# Side-chain swaps in a minibinder for Ribonuclease P protein component 1

The target is Ribonuclease P protein component 1.

Target sequence: MTLTAQNLVRHELTGMEVEVVISKDPNKIGIKGVVVEESKNLLTIKTSKNETKIPKKECVFRFKLGGQKIDINGEKLVGRPEDRIKR

Starting binder: GEKEKREKLEFAKEYANYLLRYFKEEDVDEDDPITIIFENSKGNTRIFPITSGAKVKDIEEFLNFVAQ

Every structure and binding verdict here is computed rather than measured.

## 1. Asp32 to Glu

Problem: Asp32, in a binder loop, forms a salt bridge with target Lys69. Can I order Asp32 to Glu without worrying about losing binding?

Solution: Yes, predicted binding holds about steady. Glu keeps the bridge and also rests against that lysine, so either acid seems to serve. With no clear gain, Asp32 stays.

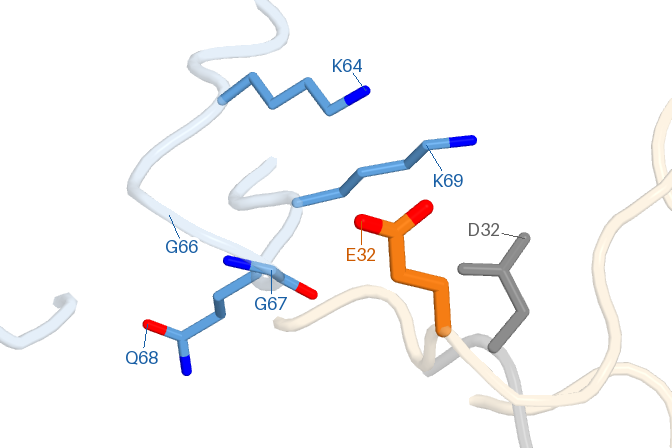
Asp32 to Glu near target Gln68 and Lys69, with the old side chain gray, the new one orange and target residues blue. In every panel, a dashed line is a polar contact in that particular model; the text counts only contacts that most of the models share.

## 2. Glu14 to His

Problem: Glu14, on the binder's first helix, lies against target Ile22. How does Glu14 to His look for binding?

Solution: Unremarkable, with predicted binding about the same. His only grazes target Ile22, which suggests that this contact contributes little. Glu14 stays.

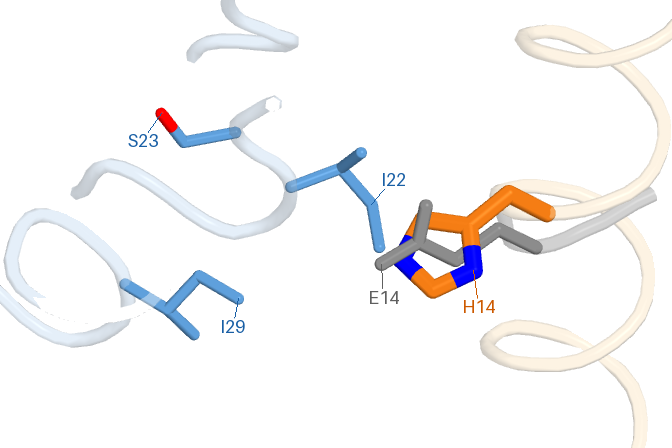
Glu14 to His, with target Ile22, Ser23 and Ile29.

## 3. Phe38 to Trp

Problem: Phe38, on the binder's first strand, sits against target Val60 and Asn73. Which tag fits the Phe38 to Trp variant: better, worse or tie?

Solution: Better, by prediction. Trp meets the same residues, and its larger ring may cover them more fully. Binder Glu39 also no longer sits close to the like charge of target Glu75, which could help. Trp38 is carried forward.

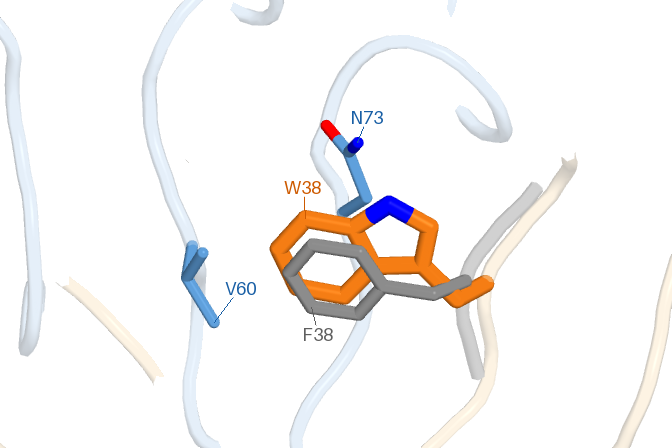
Phe38 to Trp, with target Val60 and Asn73.

## 4. Glu39 to Gly

Problem: Next along the strand, binder Glu39 now leans on target Lys76 and forms a salt bridge with it. I only have budget for variants that improve binding. Does Glu39 to Gly qualify?

Solution: It qualifies; predicted binding goes up. Gly scarcely reaches target Glu75 and Lys76, so the contacts do not explain the gain. Perhaps shedding a negative charge in the neighbourhood of target Glu75 outweighs losing the bridge. Gly39 joins Trp38 in the best design so far.

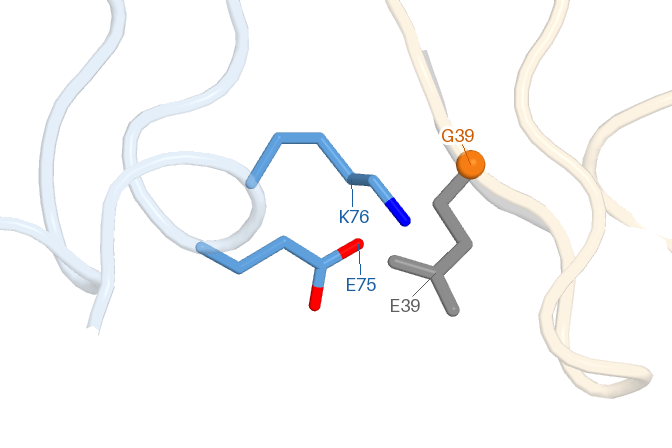
Glu39 to Gly, with target Glu75 and Lys76.

## 5. Gly39 to Asn

Problem: Binder Gly39 only brushes target Glu75 and Lys76. In your opinion, does Gly39 to Asn push affinity up or down?

Solution: Neither direction, the prediction suggests. Asn hydrogen-bonds to target Asn73 and Glu75 and rests on target Lys76. Those bonds may only repay the cost of displacing water. Gly39 stays.

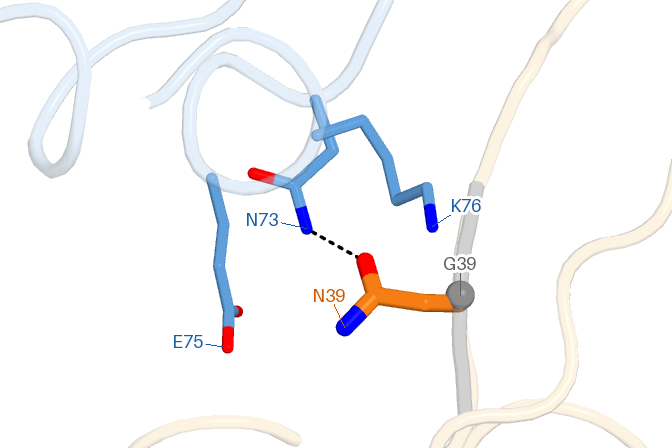
Gly39 to Asn, with target Asn73, Glu75 and Lys76.

## 6. Ile36 to Val

Problem: Ile36, on the binder's first strand, makes glancing contact with target Asp71. Can I order Ile36 to Val without risking binding?

Solution: Yes, binding is expected to hold. Val touches the same aspartate just as lightly, so the extra carbon of Ile probably does little at the interface. Ile36 stays.

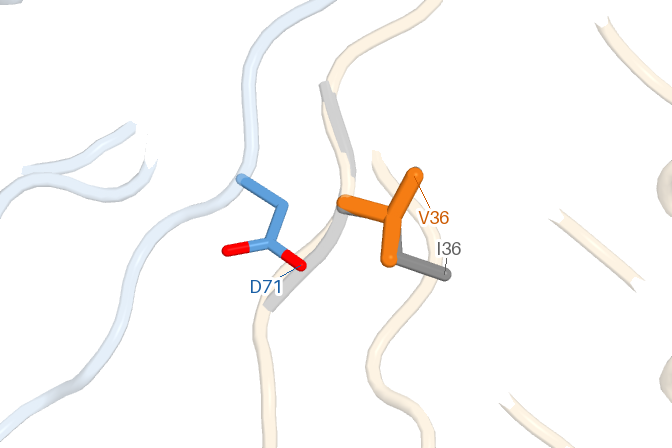
Ile36 to Val, with target Asp71.

## 7. Lys8 to His

Problem: Lys8, on the binder's first helix, forms a salt bridge with target Glu75. How does Lys8 to His look?

Solution: Unremarkable, with modelled binding essentially unchanged. His makes a hydrogen bond to the same glutamate, apparently a fair substitute for the bridge. Lys8 stays.

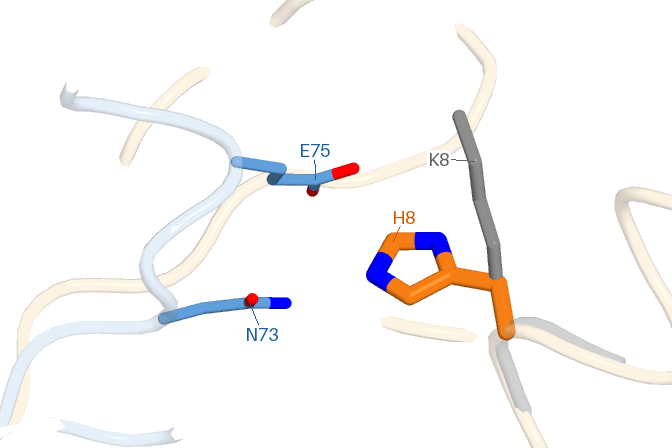
Lys8 to His, with target Asn73 and Glu75.

## 8. Tyr15 to Trp

Problem: Tyr15, on the binder's first helix, nestles against target Ile22, Val60 and Asp71, hydrogen-bonding to the last. Would you tag Tyr15 to Trp as better, worse or a tie?

Solution: Worse, as computed. Trp keeps those partners and the hydrogen bond, and binder Thr35 even gains contact with target Ala5, so the contacts leave the drop unexplained. The bulkier ring may fit less comfortably. Tyr15 stays.

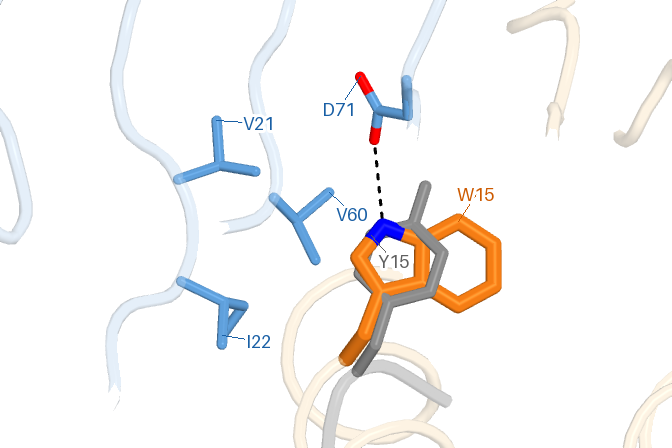
Tyr15 to Trp, with target Val21, Ile22, Val60 and Asp71.

## 9. Glu14 to Met

Problem: Binder Glu14 rests on target Ile22. My budget covers only improvements. Does Glu14 to Met qualify?

Solution: It doesn't; predicted binding is flat. Met lies against the same isoleucine, in a contact perhaps too peripheral to reward a greasier side chain. Glu14 stays.

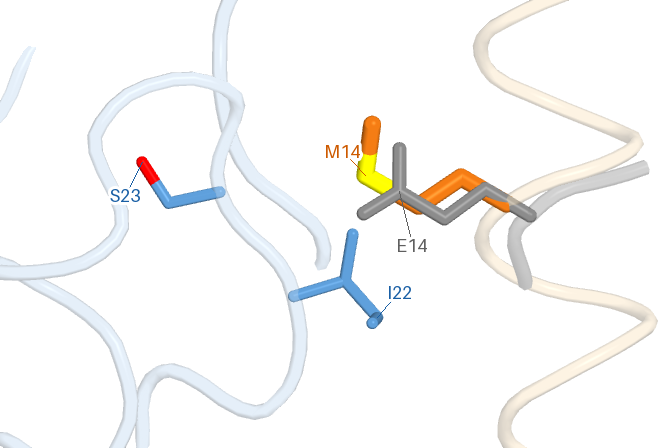
Glu14 to Met, with target Ile22 and Ser23.

## 10. Ile37 to Asn

Problem: Ile37, on the binder's first strand, tucks against target Ala5, Ile70 and Ile72, while its backbone hydrogen-bonds to the backbone of target Asp71 and Asn73. Do you think Ile37 to Asn pushes affinity up or down?

Solution: Down, in the prediction. The backbone pairing survives, and Asn adds a hydrogen bond to the backbone of target Ala5, but the nonpolar packing is gone. A polar amide is probably a poor match for this hydrophobic patch. Ile37 stays.

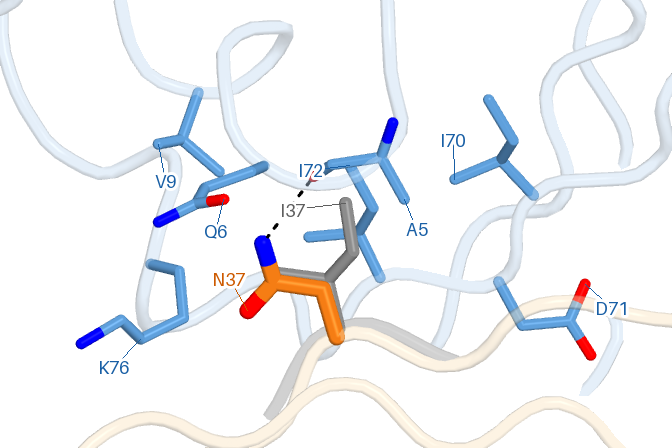
Ile37 to Asn, with target residues including Ala5, Ile70 and Ile72.

## 11. Asp32 to Gln

Problem: The binder's loop residue Asp32 pairs its charge with target Lys69. Can I order Asp32 to Gln without fear of losing binding?

Solution: Yes, computed binding stays about level. Neutral Gln loses the salt bridge and hardly meets the lysine. Since Asp, Glu and Gln fare alike, the bridge seems dispensable. Asp32 stays.

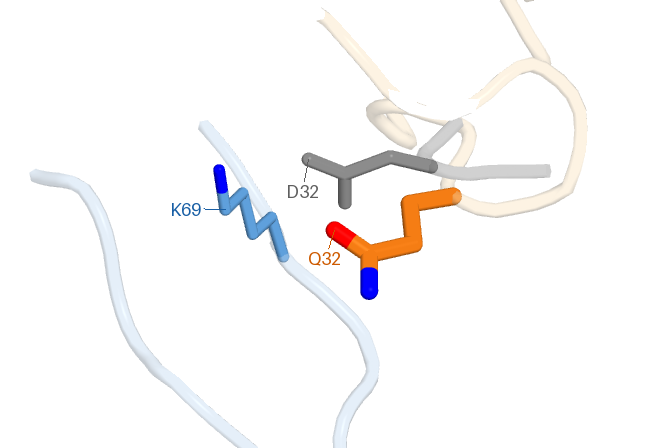
Asp32 to Gln, with target Lys69.

## 12. Ile47 to Thr

Problem: Ile47, on the binder's second strand, lies against target Ala5 and Gln6. How does Ile47 to Thr look for binding?

Solution: Unremarkable, with little predicted change. Thr makes no lasting contact with the target, which suggests that the packing here is optional. Ile47 stays.

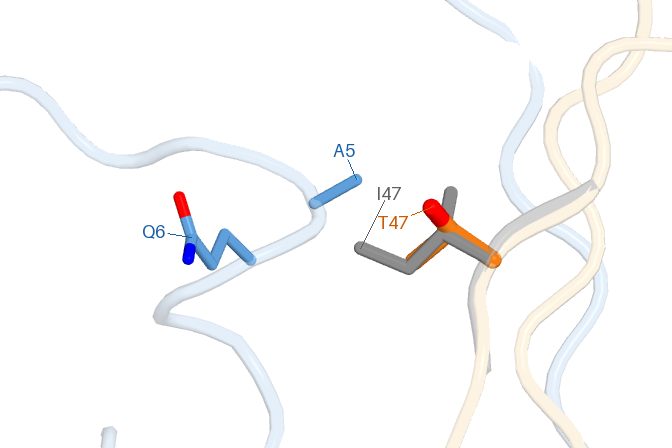
Ile47 to Thr, with target Ala5 and Gln6.

## 13. Thr35 to Ile

Problem: Thr35, on the binder's first strand, rests on target Ile70 and pairs backbone to backbone with target Lys69 and Asp71. Is Thr35 to Ile better, worse or a tie?

Solution: Better, as modelled. Ile keeps those contacts and also reaches target Ala5 and Gln68, although binder Tyr22 loses its hydrogen bond to target Lys69. The longer, nonpolar side chain likely extends the hydrophobic contact beside binder Ile37. Ile35 joins Trp38 and Gly39 in the best design so far.

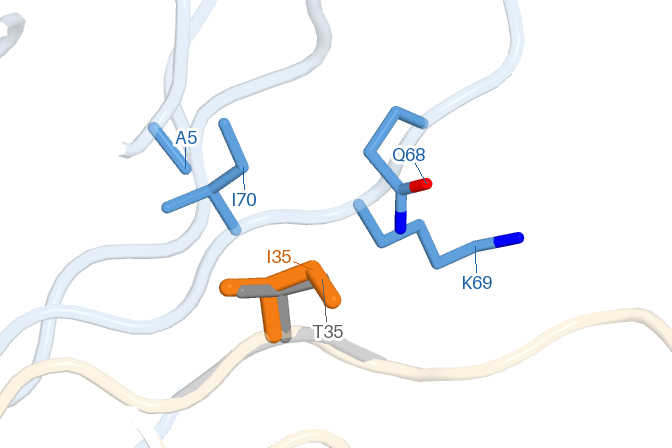
Thr35 to Ile, with target Ala5, Gln68, Lys69 and Ile70.

## 14. Ile36 to Val

Problem: Binder Ile36, now next to Ile35, still only skims target Asp71. If I can pay only for improved binding, does Ile36 to Val qualify in this setting?

Solution: It doesn't; predicted binding is flat. Val skims the same aspartate, and binder Ile37 loses its contact with target Ala5 at no evident cost. Position 36 again seems to offer the target little. Ile36 stays.

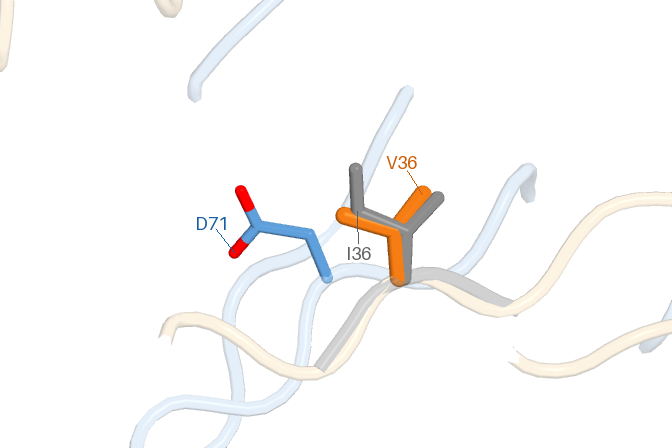
Ile36 to Val, with target Asp71.

## 15. Ile35 to Val

Problem: Binder Ile35 presses against target Ala5, Gln68 and Ile70. What is your view: does Ile35 to Val move affinity up or down?

Solution: Down, by prediction. Val keeps the backbone pairing and the contact with target Gln68 but loses target Ala5 and Ile70. Both Val and the similarly sized Thr trail Ile, so reach appears to matter, and being nonpolar is not enough. Ile35 stays.

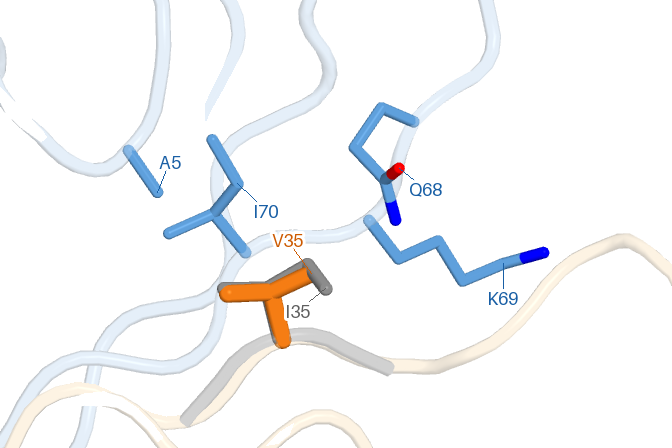
Ile35 to Val, with target Ala5, Gln68, Lys69 and Ile70.

## 16. Glu14 to Met

Problem: Binder Glu14 still lies on target Ile22. With Ile35 in the binder, can I order Glu14 to Met without worrying about binding?

Solution: Yes, binding is predicted to hold steady. Met keeps that contact. With Glu, His and Met all comparable, this position looks tolerant. Glu14 stays.

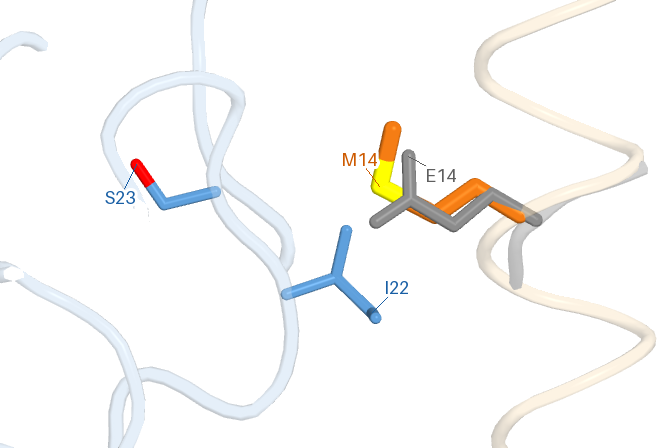
Glu14 to Met, with target Ile22 and Ser23.

## 17. Asp58 to Lys

Problem: Asp58, on the binder's second helix, has no consistent contact with the target. How does Asp58 to Lys look for binding?

Solution: Unremarkable, with computed binding much the same. Lys finds no stable partner on the target either, so the charge reversal is probably too remote to matter. Asp58 stays.

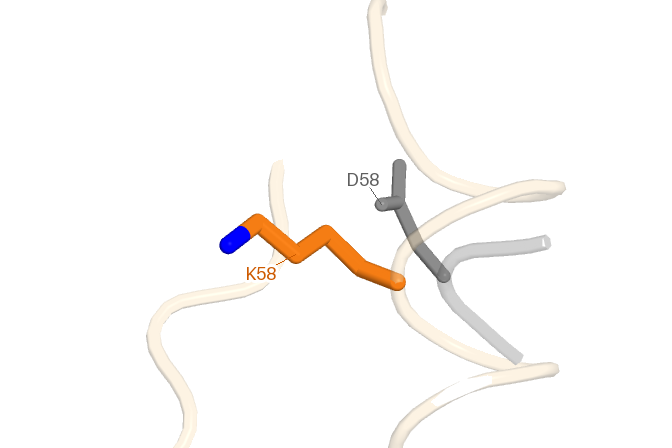
Asp58 to Lys, with no target residue near enough to be drawn.

## What this target wants from a binder

The best design overall is variant 13, which carries Thr35 to Ile, Phe38 to Trp and Glu39 to Gly. It is predicted to bind far better than the start, and its interface is modelled with confidence.

Final binder: GEKEKREKLEFAKEYANYLLRYFKEEDVDEDDPIIIIWGNSKGNTRIFPITSGAKVKDIEEFLNFVAQ

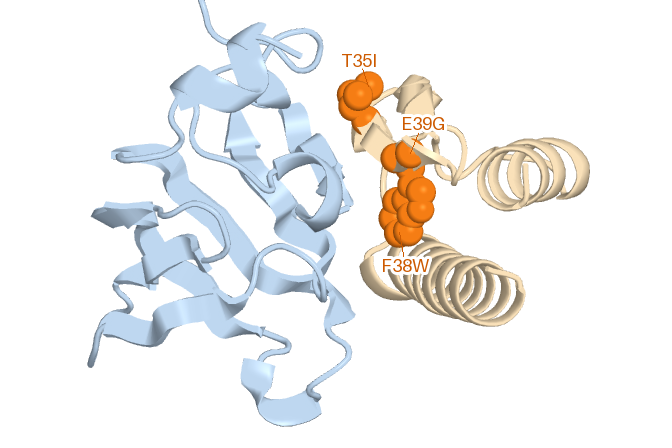
The final complex, with the target pale blue, the binder pale orange and the side chains that differ from the start as orange spheres.

The predictions favor a binder strand that pairs with the backbone of target Lys69, Asp71 and Asn73. Along it, they favor Ile at positions 35 and 37, covering the patch around target Ala5 and Ile70, and Trp at 38, over target Val60. At binder position 39, uncharged Gly or Asn is preferred to Glu.

On the binder's first helix, the aromatic rings of Phe11, Tyr15 and Tyr18 gather around target Ile22, with Tyr15 hydrogen-bonding to target Asp71 and Tyr18 to target Arg62. Phe11 and Tyr18 are never swapped, so their importance is inferred from modelled contacts alone.

Binder positions 8, 14, 32, 36, 47 and 58 tolerate the swaps tried, without predicted gain. The predictions advise against a shorter side chain at 35, polar Asn at 37 and the bulk of Trp at 15.